Q: The target is protein TonB from Kingella: MKNIALIFAAALALSACRATPKECTPKDIRPPKELHRPSLQYPSASQDVGDEGIVTLRFIVQPDGSVSDIQIARSSGHRRLDAAAQRNLRDTKFQPATCHGKPIAMRMHYSFTFELTDDS

The starting minibinder is: MRYLLSPEKYDKNGNSLAIEIDKDILIEIVKREEPTDIVKKGDTYYAYNSKGEKYKIEPVEVQ

Predicted structure:
Amino acid sequence: MKNIALIFAAALALSACRATPKECTPKDIRPPKELHRPSLQYPSASQDVGDEGIVTLRFIVQPDGSVSDIQIARSSGHRRLDAAAQRNLRDTKFQPATCHGKPIAMRMHYSFTFELTDDS
Amino acid sequence: MRYLLSPEKYDKNGNSLAIEIDKDILIEIVKREEPTDIVKKGDTYYAYNSKGEKYKIEPVEVQ
């Protein structure tokens, strides 16, 4: 009697642990949020020569909120500007995407604008 | 096919953050925003979210 009850309790516990794994469906996903990004620094050498442009970086926000796999999706046309954006993004902190509140990796794009304009 | 979901305007610092997602995930995120005034220009869709903010949806890999 007691041994049979223990066997049934173990089977029920295993079934309960396996019967309801939370599957991540599109409805359960929440996107990442930017928590902290350092100020974008316009390289002085680039300012001196009038280099401008938009660089778009493609990257992954990992479950721990860190940034990885940074790739240039679209160059500004100026290597120094592209590098400044990569450095800025590398130091950015995110709240990761979640599924049922569990952190997951998600791919993102970040576009940085380098524009030399007066208040006119 | 994957899509980019982003604000239509760059922020005051000149930056724009986009989410790269599958169509099924995109549909569910957009539903939560309750889009209005949906307009298509080329391959890009524009709409307003419930806060009145304009956003856009564009394909990443068009075949």

A: All structures and binding effects here are computed rather than measured, so they may be mistaken.

Q: What does Leu4Ile/Leu17Arg do to the starting design?

A: It is expected to reduce affinity sharply. Binder Leu4 rests against target His109, while Leu17 lies among the target's Phe94, Met108 and Tyr110. The candidate has no reliable modelled placement. Putting a charge into that hydrophobic patch is a plausible cause, though the swaps are not tested separately. The start remains the incumbent, the best design so far.

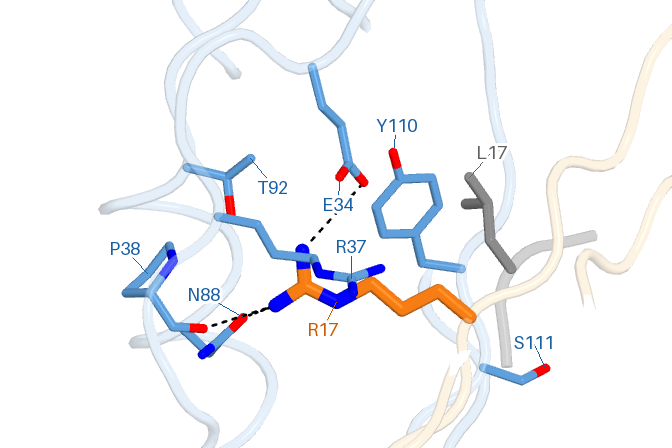
Leu17Arg is shown near target Glu34, Arg37 and Tyr110, with the old side chain gray, the new one orange and target residues blue. In every panel, a dashed line is a polar contact in that particular model; the text counts only contacts that most of the models share.

Q: How about Ala18Lys/Glu28Ser?

A: Affinity is expected to fall, so neither swap stays. Lysine keeps binder position 18's backbone hydrogen bond to target His109. In the binder's helix, Glu28 touches target Pro26 and Lys27, but the shorter serine reaches only Pro26. Losing an acid beside that lysine may matter. Elsewhere, binder Arg32 gains contact with target Lys27, and binder Tyr10 leaves target Ser111.

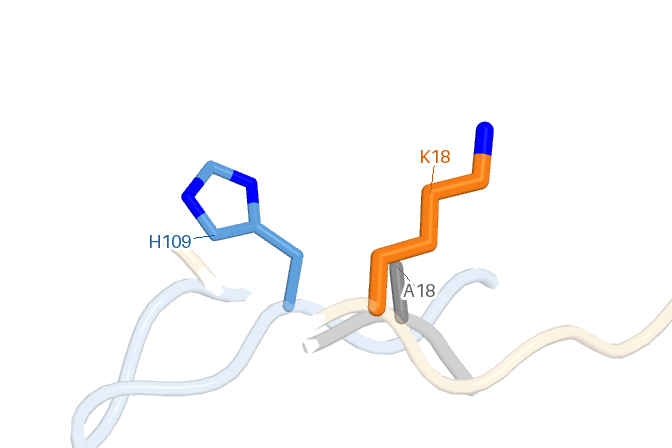
Ala18Lys is shown with target His109.

Q: And Leu4Lys alone?

A: This swap is expected to reduce affinity and is dropped. From the binder's first strand, lysine touches target His109 just as leucine does, so the contacts don't explain the loss. Perhaps a nonpolar side chain suits the histidine ring better than a flexible, charged one.

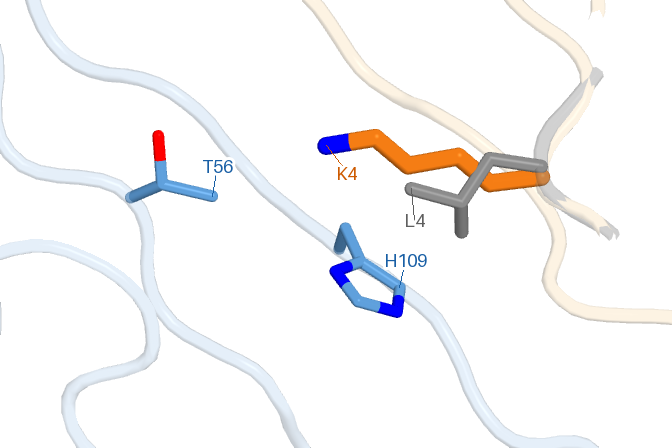
Leu4Lys is shown with target Thr56 and His109, the old binder laid onto the new pose.

Q: What happens with Ser16Thr/Glu20Arg?

A: A large drop in affinity is expected, and the incumbent stands. Both positions lie on the binder's second strand, whose backbone pairs with the target's: Ser16 with Ser111, and Glu20 with Arg107. Binder Glu20 also forms a salt bridge with target Arg58 and a hydrogen bond with His109. The candidate cannot be placed with confidence, possibly because arginine turns that charge attraction into repulsion.

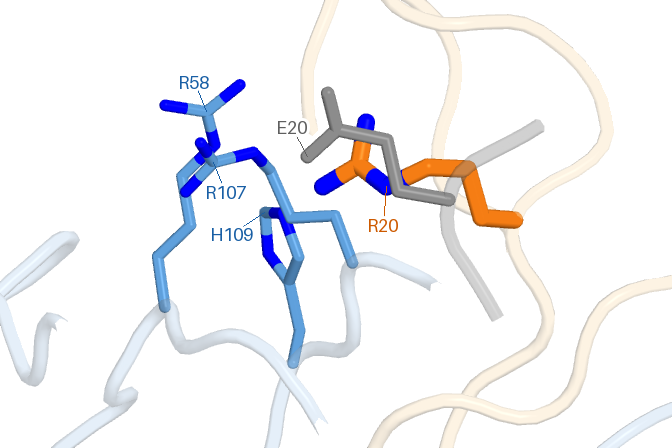
Glu20Arg is shown with target Arg58, Arg107 and His109, the variant laid onto the earlier design's pose.

Q: What about Ile19Leu/Glu20Arg?

A: This too is expected to reduce affinity greatly, and it is discarded. Binder Ile19 nestles against target Pro31, Met106 and Met108. Leucine is just as hydrophobic but branches differently, and with no trustworthy complex its fit is unknown. The repeated charge reversal at binder position 20 is the likelier culprit.

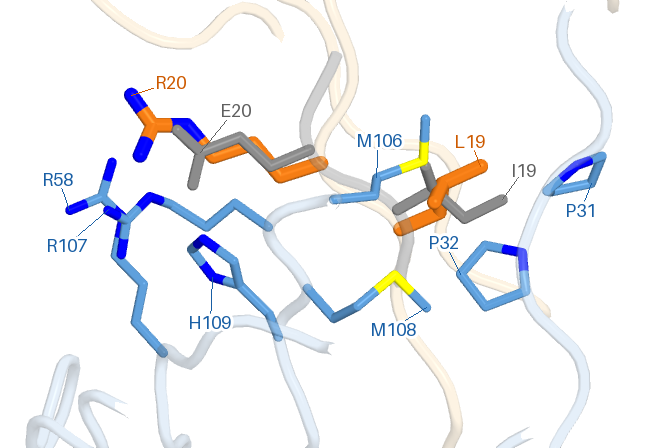
Ile19Leu/Glu20Arg is shown with target Pro31, Arg58, Met106 and His109, the variant laid onto the earlier design's pose.

Q: How does Leu26Ala/Ile29Phe fare?

A: It is expected to enhance affinity and becomes the incumbent. Neither original helix residue holds a lasting contact with the target, nor does Ala26. Binder Phe29, however, reaches the target's Ile29 and Pro31, nonpolar partners suited to an aromatic ring. Binder Arg32 adds a hydrogen bond to the backbone of target Pro26, while binder Ile19 loses target Pro31 and Met108. The ring may drive the gain, but the alanine could contribute.

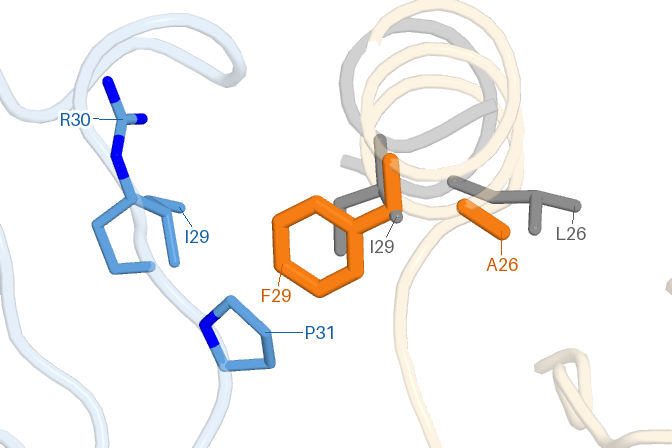
Leu26Ala/Ile29Phe is shown with target Ile29, Arg30 and Pro31.

Q: What does Ile25Val/Val62Thr change?

A: Affinity is expected to stay about the same, so the incumbent is kept. Valine at binder position 25 still meets target Pro26 and Ile29, suggesting that isoleucine's extra carbon adds little. Position 62, near the binder's end, makes no consistent target contact with either residue.

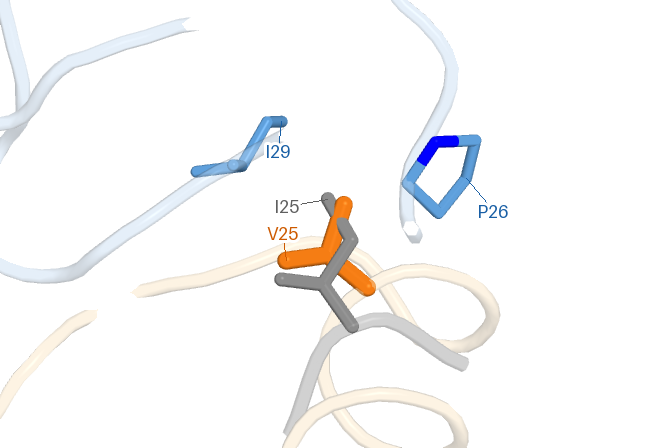
Ile25Val is shown with target Pro26 and Ile29.

Q: And Leu4Phe/Ala18Arg?

A: The pair is expected to reduce affinity steeply and is set aside. Binder Leu4 and Ala18 both meet target His109, one by its side chain and the other through the backbone. Enlarging both might crowd the histidine, but the candidate's placement is too uncertain to show that.

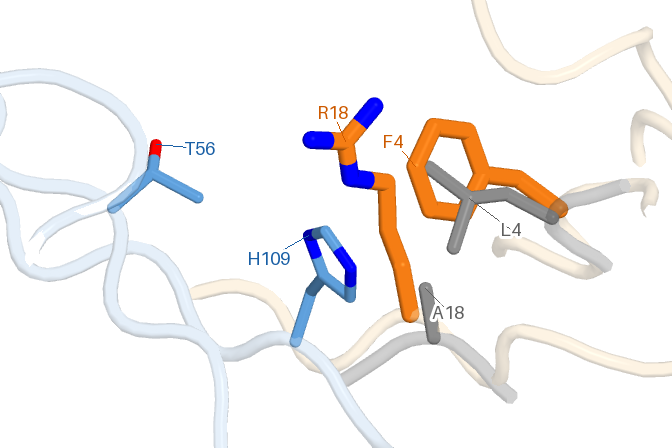
Leu4Phe/Ala18Arg is shown with target Thr56 and His109.

Q: What comes of Asn13Lys/Glu20Arg?

A: Affinity is expected to fall a long way, and the incumbent holds. Binder Asn13 sits in a loop without a regular target partner, whereas Glu20 engages target Arg58, Arg107 and His109. Again no dependable complex emerges. Glu20Arg has now accompanied different swaps with the same result, which suggests that this basic patch needs an acid opposite it.

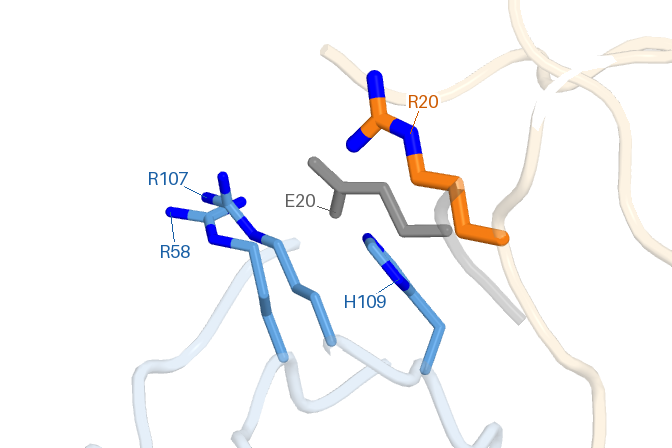
Glu20Arg is shown with target Arg58, Arg107 and His109.

Q: How about Arg2Met/Arg32Tyr?

A: A large loss of affinity is expected, so both are dropped. Binder position 2 has no stable target contact before or after. Binder Arg32 donates hydrogen bonds to the target backbone at Pro26, Lys27 and Ile29, and tyrosine loses them all. It still touches target Arg30, as binder Phe29 now does too. Those bonds seem to outweigh any repulsion between binder Arg32 and target Arg30.

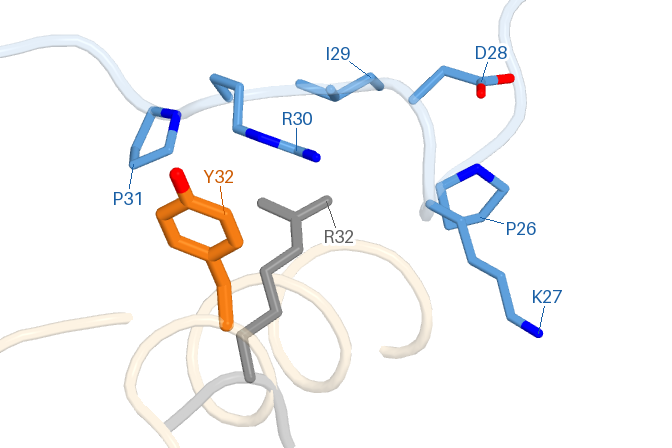
Arg32Tyr is shown with target Pro26, Lys27, Ile29 and Arg30.

Q: What about Gly14Asn/Phe29Gln?

A: It is expected to reduce affinity severely and is not kept. Binder Gly14 hydrogen-bonds through its backbone to target Thr113, and Phe29 covers the target's Ile29 and Pro31. The candidate has no convincing bound arrangement. Asparagine may strain a loop that relies on glycine's flexibility, or polar glutamine may be a poor substitute for the ring.

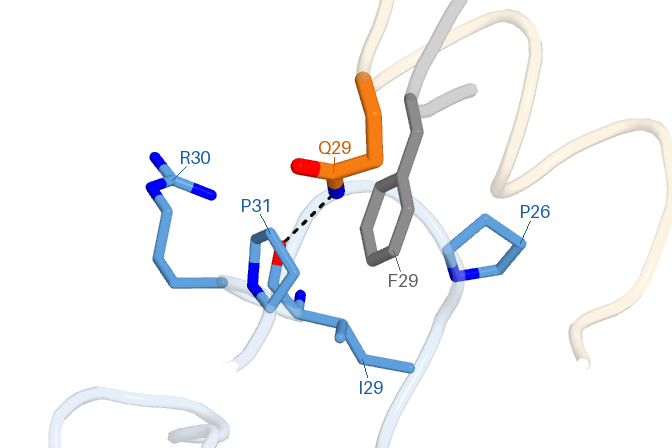
Phe29Gln is shown with target Pro26, Ile29, Arg30 and Pro31.

Q: And Leu17Phe/Ala18Val?

A: Affinity is expected to drop markedly, leaving the incumbent in place. Binder Phe17 keeps leucine's target partners, Phe94, Met108 and Tyr110, and adds Glu34 and Phe59. Val18 retains the backbone bond to target His109. Yet binder Gly14 loses its bonds to target Thr113, and binder Tyr10 leaves target Ser111. The added bulk may pry the neighboring loop away, so touching more residues need not mean fitting better.

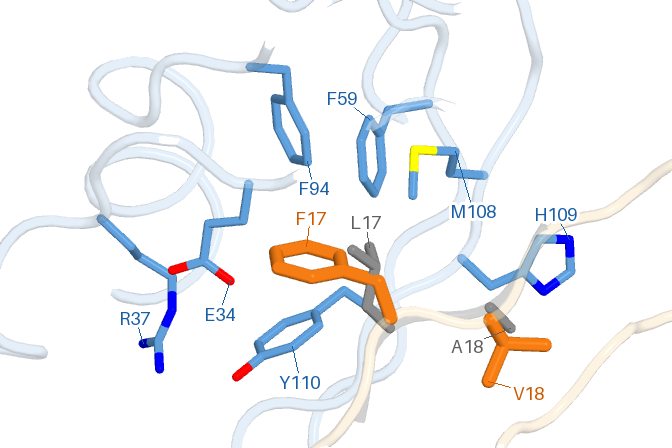
Leu17Phe/Ala18Val is shown with target Phe59, Phe94, Met108, His109 and Tyr110.

Q: What does Ser16Thr/Ile25Thr do?

A: This candidate is expected to enhance affinity and takes over as incumbent. Binder Thr16 keeps the backbone bond to target Ser111, and Thr25 still touches target Pro26 and Ile29. The binder shifts: its Tyr10 leaves target Ser111 to hydrogen-bond with Glu34, its Asp11 forms a salt bridge with target Arg37, and its Gly14 loses the backbone-to-backbone bond with target Thr113. Threonine's branched side chain favors strands, which may help at position 16, but neither swap can be credited alone.

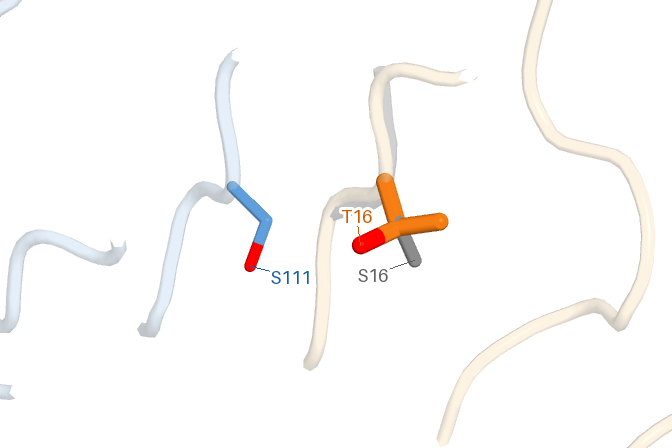
Ser16Thr is shown with target Ser111.

Q: How does Val60Tyr fare?

A: An increase in affinity is expected, making this the incumbent. Valine in this late binder loop has no persistent target contact, while the longer tyrosine lies against target Arg58 and His109. Binder Val62 also comes to touch that arginine. Aromatic rings pair well with arginine and histidine side chains, which probably explains the gain.

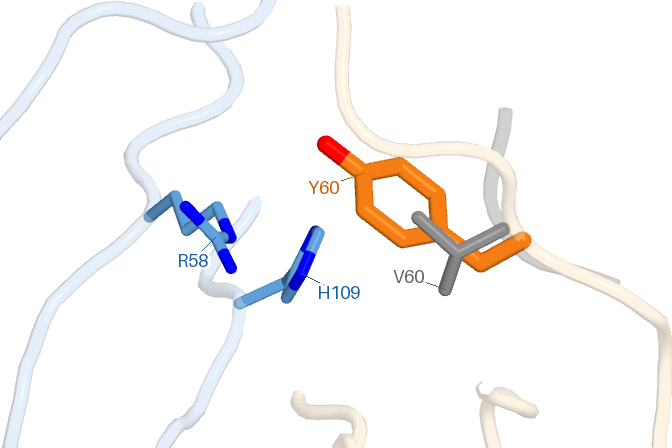
Val60Tyr is shown with target Arg58 and His109.

Q: And Ile21Val/Glu33Lys?

A: It is expected to enhance affinity, and both swaps carry forward. Valine at binder position 21 touches target Met106 as isoleucine does, and helix position 33 has no sustained target contact either way. Binder Thr25 loses target Pro26 and Ile29, and binder Phe29 loses a contact with target Arg30. These contacts don't account for the improvement.

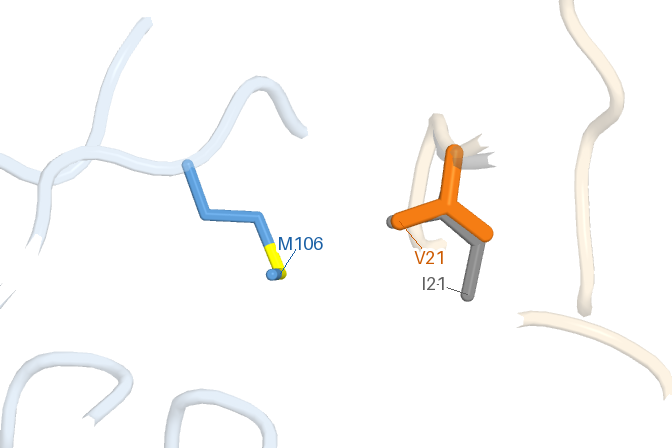
Ile21Val is shown with target Met106.

Q: What about Thr16Ile?

A: Affinity is expected to be essentially unchanged, so threonine stays. Isoleucine, also branched, preserves the backbone bond to target Ser111. Binder Gly14 regains its backbone pairing with target Thr113, and binder Asn15 touches target Tyr110. Meanwhile, the binder's Tyr10 and Asp11 let go of target Glu34 and Arg37. The two loop arrangements may be worth about the same.

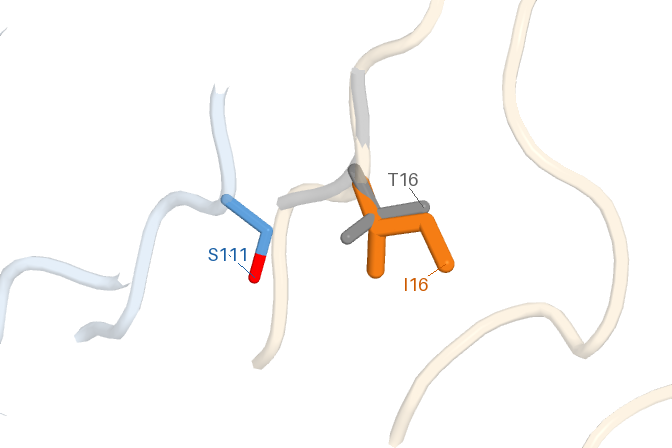
Thr16Ile is shown with target Ser111.

Q: Which design is best overall?

A: The incumbent, carrying Ser16Thr/Ile21Val/Ile25Thr/Leu26Ala/Ile29Phe/Glu33Lys/Val60Tyr, has a confidently modelled interface and is expected to enhance affinity greatly over the start.

Its sequence is: MRYLLSPEKYDKNGNTLAIEVDKDTAIEFVKRKEPTDIVKKGDTYYAYNSKGEKYKIEPYEVQ

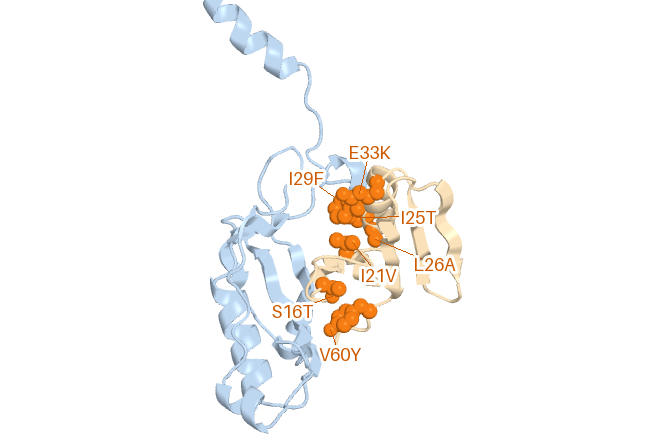
The whole final complex is shown, target pale blue and binder pale orange, with side chains that differ from the start as orange spheres.

Q: What does this target want from a binder?

A: The predictions favor a strand whose backbone, at binder positions 16, 18 and 20, pairs with target Ser111, His109 and Arg107. Along it, they favor threonine or isoleucine at 16, a small residue at 18, and aliphatic side chains at 17, 19 and 21 for the hydrophobic surface around target Phe94, Met106, Met108 and Tyr110. Binder Gly14 extends the backbone bonding to target Thr113.

Around target Arg58 and His109, they favor an acid at binder position 20, an aromatic ring at 60 and leucine at 4. On the binder's helix, they favor phenylalanine at 29 against target Ile29 and Pro31, and arginine at 32 to bond with the nearby target backbone.

They disfavor lysine at binder position 4, a positive charge at 20, extra bulk or charge at 17 and 18, and giving up Gly14, Glu28, Phe29 or Arg32. Apart from the lysine, those warnings come from paired swaps, so each position's share is inferred.